Nanobody edits against a NIPSNAP family protein from Cyclobacteriaceae

The target, NIPSNAP family protein, possibly one domain of it: MKTLFGSLLLLFLSFSLWAQEQQPLENSTYYELRIYTAHPGKLQDLVKRFENHTRFLFEKAGMKNIAYFLPNDPNENKLYYILGYPDKESRDPMWQKFLNDPDWKKAYEESRKNGPLVQSIQEIYMVPAPGLNEKAISGTSGIFQLRTYTCFDNKLPDLEKRFKNHTQDLFAKQGLVNYPYFETVEKDGSQPKLVYLLGHQDLESFEQAFSNFIKDPDWIKARDESEKNGKIVERVDAVFLKTLPFSPLK
The starting binder, a nanobody of 120 residues: QVQLQESGGGLVQPGGSLRLSCAASGLTERIGFASWYRQAPGKERELVATTGARRGPPQYADSVKGRFTISRDNAKNTVSLQMNSLKPEDTAVYYCNLYAMSKSTAREYWGQGTQVTVSS

The two are predicted to dock like this:
Amino acid sequence: MKTLFGSLLLLFLSFSLWAQEQQPLENSTYYELRIYTAHPGKLQDLVKRFENHTRFLFEKAGMKNIAYFLPNDPNENKLYYILGYPDKESRDPMWQKFLNDPDWKKAYEESRKNGPLVQSIQEIYMVPAPGLNEKAISGTSGIFQLRTYTCFDNKLPDLEKRFKNHTQDLFAKQGLVNYPYFETVEKDGSQPKLVYLLGHQDLESFEQAFSNFIKDPDWIKARDESEKNGKIVERVDAVFLKTLPFSPLK
Amino acid sequence: QVQLQESGGGLVQPGGSLRLSCAASGLTERIGFASWYRQAPGKERELVATTGARRGPPQYADSVKGRFTISRDNAKNTVSLQMNSLKPEDTAVYYCNLYAMSKSTAREYWGQGTQVTVSS
Repeated sequence: MKTLFGSLLLLFLSFSLWAQEQQPLENSTYYELRIYTAHPGKLQDLVKRFENHTRFLFEKAGMKNIAYFLPNDPNENKLYYILGYPDKESRDPMWQKFLNDPDWKKAYEESRKNGPLVQSIQEIYMVPAPGLNEKAISGTSGIFQLRTYTCFDNKLPDLEKRFKNHTQDLFAKQGLVNYPYFETVEKDGSQPKLVYLLGHQDLESFEQAFSNFIKDPDWIKARDESEKNGKIVERVDAVFLKTLPFSPLK
Repeated sequence: QVQLQESGGGLVQPGGSLRLSCAASGLTERIGFASWYRQAPGKERELVATTGARRGPPQYADSVKGRFTISRDNAKNTVSLQMNSLKPEDTAVYYCNLYAMSKSTAREYWGQGTQVTVSS
């Protein structure tokens, strides 16, 4: 009888260790990237409100915390974060539950005793990019680049095919870490943009790795082949970010 | 508002030299690394030369090693390609490509291209 109890305890510990490595995108089908611009001198207070209050109240309302970042440049005054929702229809009810929570109302008013914290908010709705998250790509990174691709009309499928068949592997070849890939959901029904996070150890290593990727003959061949019928990408916007200590995705 | 303008192309005899220049106007970021590409009619675009990243040496296509030299002047935001001992096979449109980088952002820029013709 004593040996059976010890064996059962070891099984529970083993299961618990495996559960700790579960991917952050599981159980969500709809996502939101939110970019807060803080008033001058207020970013630290805004981050403190998230660290101590907001992130817990999101979970209480049913939202999933995915990632939290600050810009790599300390002079930028922004907070980037990603939430997950079970589905698109869940988003607005969950936000109403959060906004009406007395604990949120208290934390919100307390944080603003010395004036408002947030100057503006950008909200970007997203879904997982089809076929681009199947390889469970993840890691631990010291620097992230949030990359947003705007394609020429009707070219997003060509871009995603190139990523699936070539680009993700060619990034990994250079030590760049593929994090989750998303398509935007545009209010006006226009073509989605591709949004993803690419990681590396530090800024200098990222720059070197990306330079090596750009000059890789396999990449040059893949890009040229994909563009035989015209250019695919109109613009790439990229920002360097670092995770906050409480970010689930690292 | 950022514009890249290539210059220095033209017609030259075999064995001659040209110096291509790529000037970036309106650029507020640092040039992280820069490249020259070329495309001849009916051929795929190829990388000719790259400055590499901060610590890396320049790299060149095998077909131009020892003849071409890439350089940059960060104070003027210019990148140059010195092309010596030119051959008819070097005839192509040459494109400048810049990756501008800062602590916070990165952006790729392409020039419009400049024609190099090597003919006797």

All structures and outcomes here are a computer model's reading of the interface, not laboratory measurements. Numbering runs sequentially along each chain.

The target site combines helical residues between Leu203 and Asp224, strand residues Gln145 and Arg235 to Phe240, and a loop around Asn72, Asp73 and Glu76. It mixes greasy patches (Phe210, Ile214, Ile220, Phe240) with charges (Glu207, Lys215, Arg223, Asp224). In the starting model, the binder's CDR1 places Arg30 in a salt bridge with target Glu207 and Phe33 against Phe210, Ser211 and Ile214. CDR2 lies over the helical residues, with Ala53 touching Gln208. CDR3 reaches the helices, strands and loop: Tyr99 meets Phe210 and Ile214, Ser104 and Ala106 pair through their backbones with Phe240 and Ala238, and Glu108 forms a salt bridge with Arg223.

Trial 1. Q: In the starting design, what do Gly56→Asn in CDR2 and Ser104→Asp in CDR3 do together?
A: Computed binding goes down sharply, so the start remains the running best. Ser104 sat against target Asp73 and Glu76, while Gly56 only grazed Gln208. The model has no trusted placement for the variant. A likely reason is repulsion between the new aspartate and those two acids, though the edits are not separated.

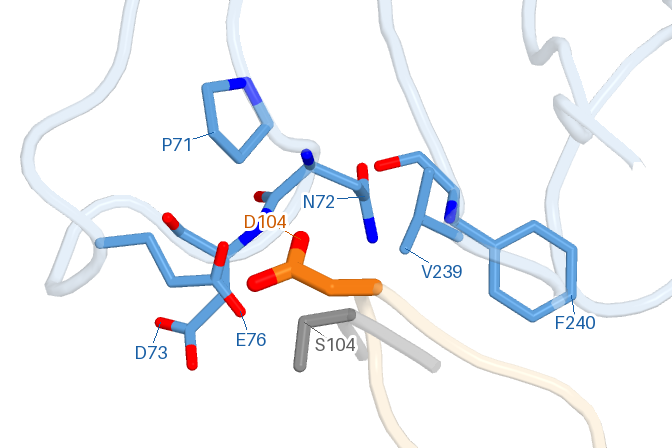
Close-up of Ser104→Asp laid onto the earlier design's pose, old side chain gray, new one orange, and target residues Pro71, Asn72, Asp73, Glu76, Val239 and Phe240 blue. The close-ups each come from a single predicted structure, whose polar contacts are dashed; the description keeps to bonds found in a majority of the models.

Trial 2. Q: What follows from Phe33→Leu in CDR1, which swaps an aromatic ring for a smaller greasy side chain?
A: The variant is much less likely to bind, by the model, and is not kept. Phe33 had rested on target Phe210, Ser211 and Ile214; with leucine, the predicted pose is no longer reliable. Leucine is still greasy, so the missing ring is the likelier problem.

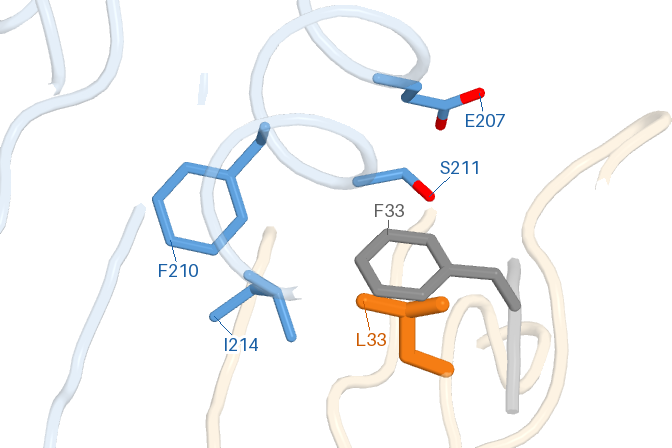
Close-up of Phe33→Leu, with target residues Glu207, Phe210, Ser211 and Ile214.

Trial 3. Q: How does the running best respond to Phe33→Ser in CDR1 plus Thr105→Met in CDR3?
A: The modelled interaction gets far weaker, and the running best stands. Serine is small and polar where Phe33 had covered Phe210, Ser211 and Ile214, which probably hurts. Thr105 had only light contact with Ala238, Val239 and Phe240, and its share of the drop is unknown.

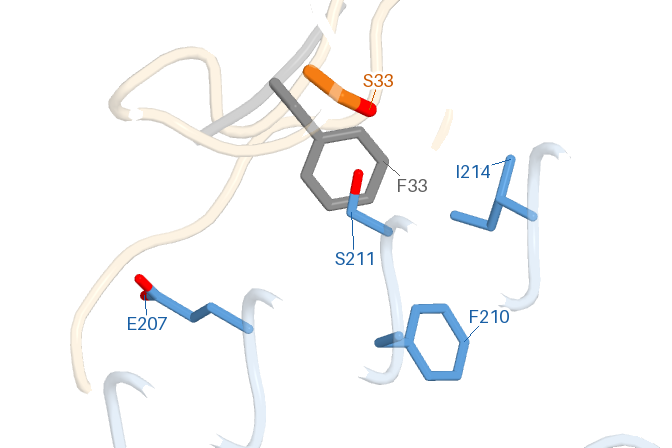
Close-up of Phe33→Ser, with target residues Glu207, Phe210, Ser211 and Ile214.

Trial 4. Q: What does Ala53→Met, a long flexible side chain in place of a tiny one in CDR2, do?
A: Computed binding falls heavily, and the edit is dropped. Ala53 lay against target Gln208, and the model cannot place the methionine version with confidence. The longer side chain may be hard to accommodate at this close contact.

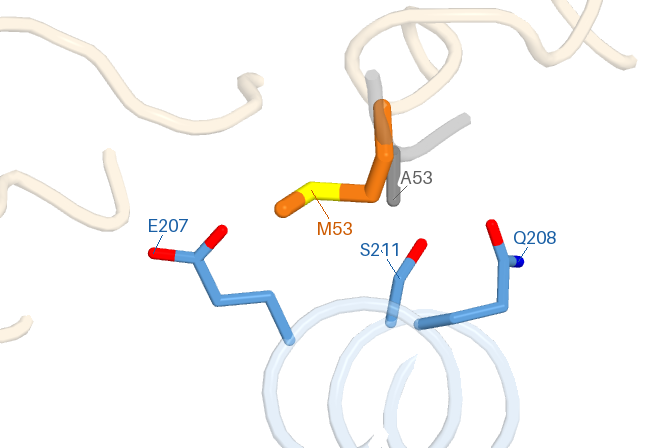
Close-up of Ala53→Met, with target residues Glu207, Gln208 and Ser211.

Trial 5. Q: And Tyr99→His with Ala106→Pro, both in CDR3?
A: This pair is far less likely to bind, by the model, and the start is still the running best. Tyr99 had touched Phe210 and Ile214, and Ala106 had shared a backbone-to-backbone hydrogen bond with target Ala238. Proline restricts the backbone and may disturb that pairing, but the histidine could be equally to blame.

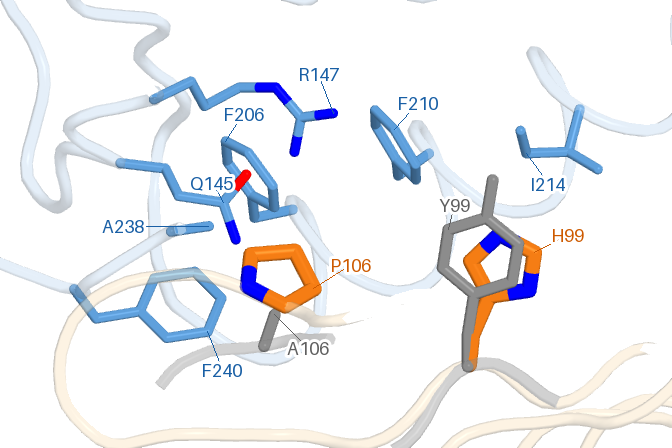
Close-up of Tyr99→His and Ala106→Pro laid onto the earlier design's pose, with target residues Gln145, Arg147, Phe206, Phe210, Ile214, Ala238 and Phe240.

Trial 6. Q: What happens with Glu108→Leu, a charged side chain exchanged for a greasy one late in CDR3?
A: Computed binding goes up by a large margin, and this becomes the running best. The salt bridge to target Arg223 is gone, and Leu108 lies lightly near Ile214. Elsewhere, the Tyr37 side chain gains a hydrogen bond to the backbone of Ile214 and contact with Ile220, while Leu47 loses Ile220 and Gln59 loses Lys215. A greasy residue plausibly suits the ground near Ile214 better than a charge does.

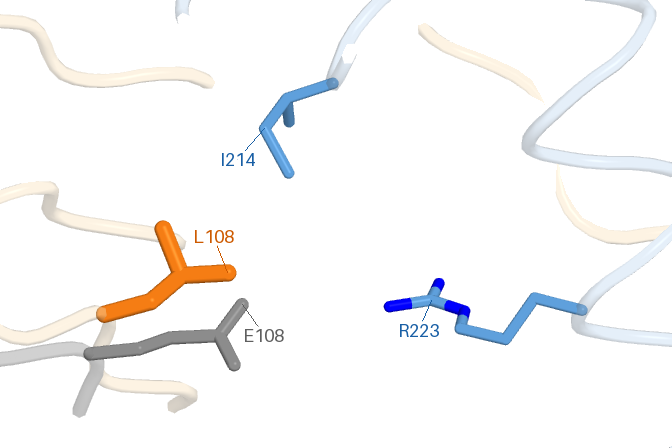
Close-up of Glu108→Leu, with target residues Ile214 and Arg223.

Trial 7. Q: With Leu108 in place, how do Phe33→Leu in CDR1 and Ser102→Leu in CDR3 fare?
A: The modelled interaction becomes much weaker, so neither edit is carried forward. Phe33 again gives up its ring beside Phe210, Ser211 and Ile214, and this fits the earlier result for the same swap alone. Ser102 had merely brushed Phe240, so its contacts explain little.

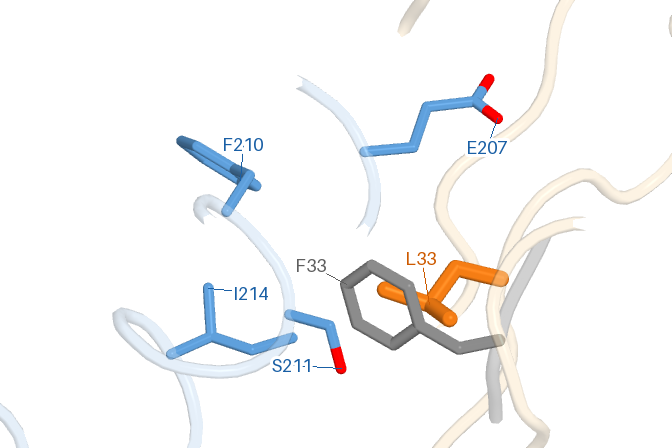
Close-up of Phe33→Leu, with target residues Glu207, Phe210, Ser211 and Ile214.

Trial 8. Q: What is the effect of Gly32→Arg in CDR1 with Ala106→Val in CDR3?
A: Predicted binding drops a long way, and the running best is unchanged. Gly32 sat near target Glu207, where a positive charge might seem welcome, so the contacts do not explain a failure there. Ala106 was close to Phe240 and paired with Ala238; valine's extra bulk may be unwelcome, but the pair cannot be split.

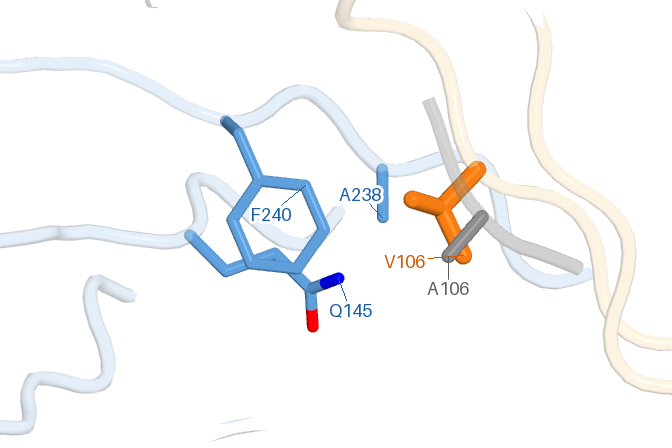
Close-up of Ala106→Val, with target residues Gln145, Ala238 and Phe240.

Trial 9. Q: What do Ala53→Pro in CDR2 and Lys103→Leu in CDR3 do as a pair?
A: The design is plainly more likely to bind, by the model, and becomes the running best. Pro53 keeps contact with Glu207 and Gln208 and adds Ser211. Leu103 retains its backbone hydrogen bond to Asn72 and its contact with Asp73. Proline's compact, rigid shape may help, but credit cannot be divided between the edits.

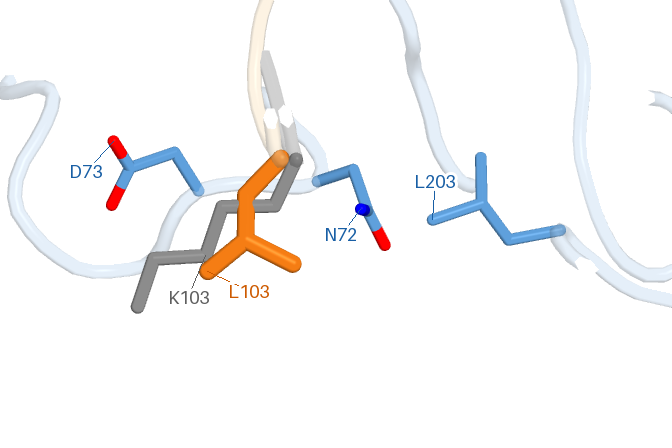
Close-up of Lys103→Leu, with target residues Asn72, Asp73 and Leu203.

Trial 10. Q: Next come Tyr99→Phe and Ser104→Ile, both in CDR3. What is their joint effect?
A: Computed binding declines severely, and both are discarded. Tyr99 had a hydrogen bond to target Gln145, and Ser104 had one to Glu76. Neither new side chain can form a hydrogen bond, which probably matters, though this trial cannot say which loss costs more.

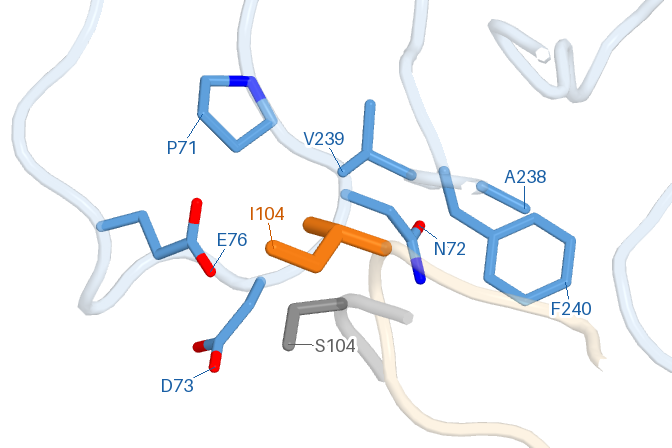
Close-up of Ser104→Ile laid onto the earlier design's pose, with target residues Pro71, Asn72, Asp73, Glu76, Ala238, Val239 and Phe240.

Trial 11. Q: What if Tyr99→Phe is made alone, removing only a hydroxyl group?
A: The variant is still far less likely to bind, by the model, and Tyr99 stays. Phe99 keeps its contact with Phe210 but loses the hydrogen bond to Gln145. The backbone pairing of Ala106 with Ala238 also disappears, while Thr105 gains a hydrogen bond to the backbone of Ala238. The missing hydroxyl is the simplest explanation.

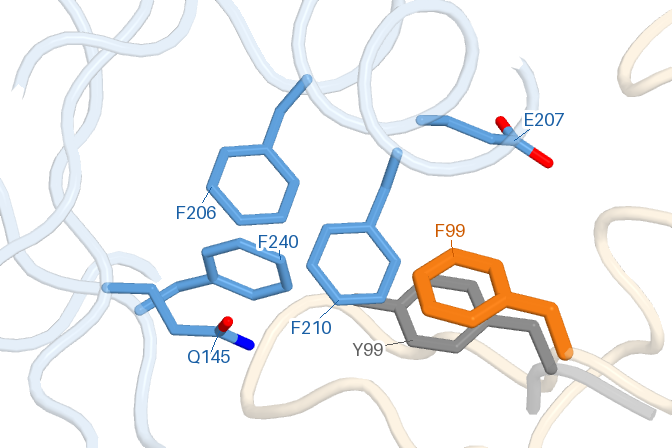
Close-up of Tyr99→Phe, with target residues Gln145, Phe206, Glu207, Phe210 and Phe240.

Trial 12. Q: How do Pro53→Gly in CDR2 and Ala106→Leu in CDR3 change the running best?
A: They weaken the modelled interaction greatly and are not kept. Pro53 had covered Glu207, Gln208 and Ser211, which glycine, having no side chain, can hardly replace. Leucine is also larger than the alanine beside Phe240, so the cause stays shared.

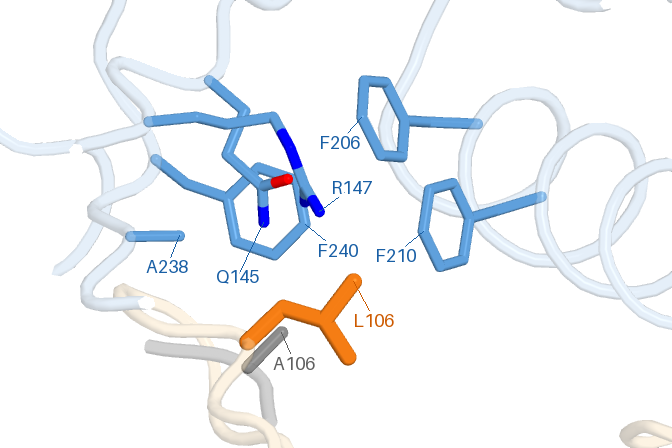
Close-up of Ala106→Leu, with target residues Gln145, Arg147, Phe206, Phe210, Ala238 and Phe240.

Trial 13. Q: What comes of Thr105→Ser and Ala106→Val, neighbours in CDR3?
A: Computed binding again goes down steeply, leaving the running best in place. Thr105 had slight contact with the target strand, whereas Ala106 paired with Ala238 and touched Phe240. Added bulk at 106 is a reasonable suspect, but not an isolated one.

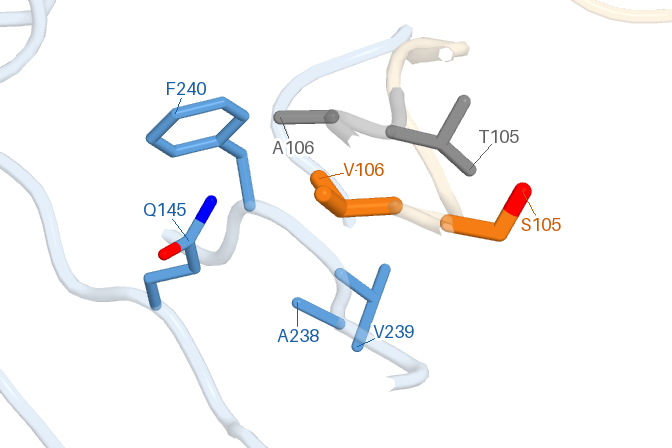
Close-up of Thr105→Ser and Ala106→Val, with target residues Gln145, Ala238, Val239 and Phe240.

Trial 14. Q: What does Leu108→Gly in CDR3 do?
A: It makes the design much less likely to bind, by the model, so Leu108 is retained. That leucine had rested on target Ile214, and glycine offers no side chain to do so. Losing this greasy contact probably accounts for the fall.

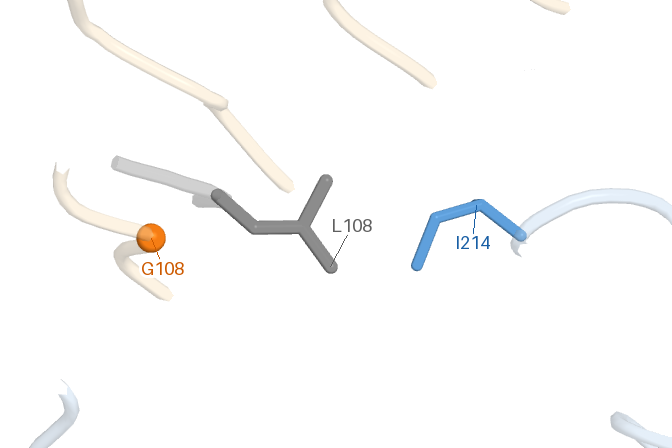
Close-up of Leu108→Gly, with target residue Ile214.

Trial 15. Q: And Gly32→Ser, a small polar side chain added in CDR1?
A: Computed binding goes up, a plain gain, and this is the new running best. Where Gly32 had only slight contact with target Glu207, Ser32 forms a hydrogen bond to it and sits against it. Thr50 also gains contact with Lys215. A small polar group seems to suit the acid.

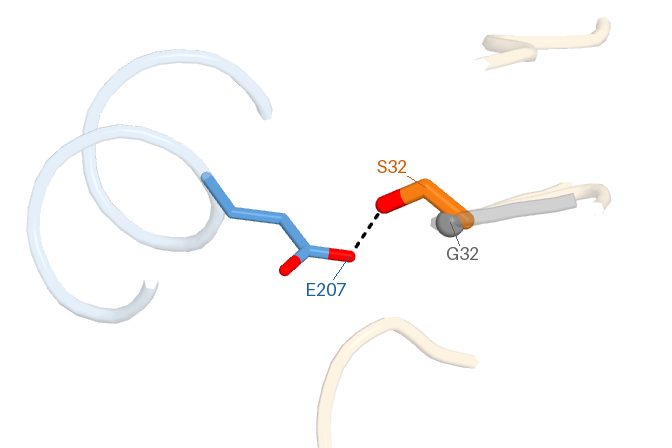
Close-up of Gly32→Ser, with target residue Glu207.

Trial 16. Q: What do Ser32→Gly in CDR1 and Ser102→Thr in CDR3 do together?
A: The modelled interaction gets far weaker, and the running best holds. Gly32 gives up the hydrogen bond to Glu207, which likely contributes. Thr102 has the same faint contact with Phe240 as Ser102 did, so its part is unclear. Arg45, Thr50 and Arg54 also lose contacts, with Ile220, Lys215 and Gln208 respectively.

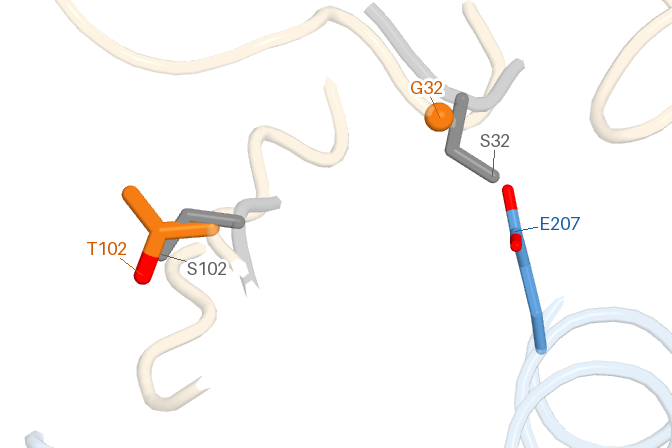
Close-up of Ser32→Gly and Ser102→Thr, with target residue Glu207.

The overall best is the design from trial 15, carrying Gly32→Ser, Ala53→Pro, Lys103→Leu and Glu108→Leu, and its predicted binding is far better than the start's: QVQLQESGGGLVQPGGSLRLSCAASGLTERISFASWYRQAPGKERELVATTGPRRGPPQYADSVKGRFTISRDNAKNTVSLQMNSLKPEDTAVYYCNLYAMSLSTARLYWGQGTQVTVSS

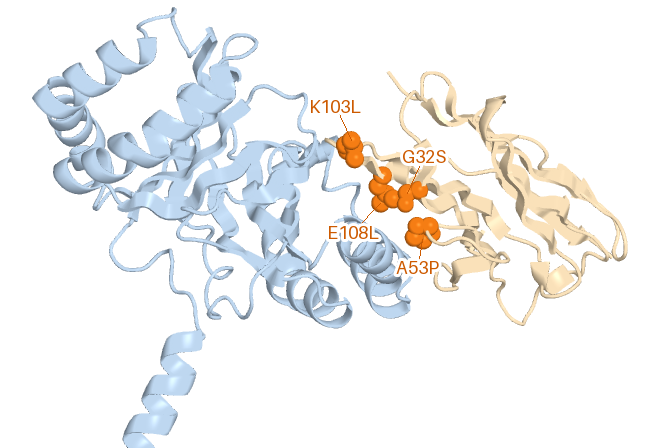
The whole final complex, target pale blue and binder pale orange, with side chains that differ from the start as orange spheres.

What does this target want from a binder? The predictions favor an aromatic ring at 33, over Ser211 and Ile214, and a tyrosine at 99, whose ring meets Phe210 and whose hydroxyl accompanies a hydrogen bond to Gln145. They favor a greasy leucine at 108 near Ile214; both glutamate and glycine do worse there. At 32, a small polar serine suits Glu207.

Other lessons are less certain. Position 53 seems to prefer compact proline, and methionine fails there alone, but proline's gain came with Leu103 and glycine's loss with another edit. Keep Ser104 near Asp73 and Glu76, avoiding acidic or purely greasy replacements, and keep Ala106 small beside Phe240; every failure at these two positions involved a second edit. Whether any of these designs truly binds remains unknown.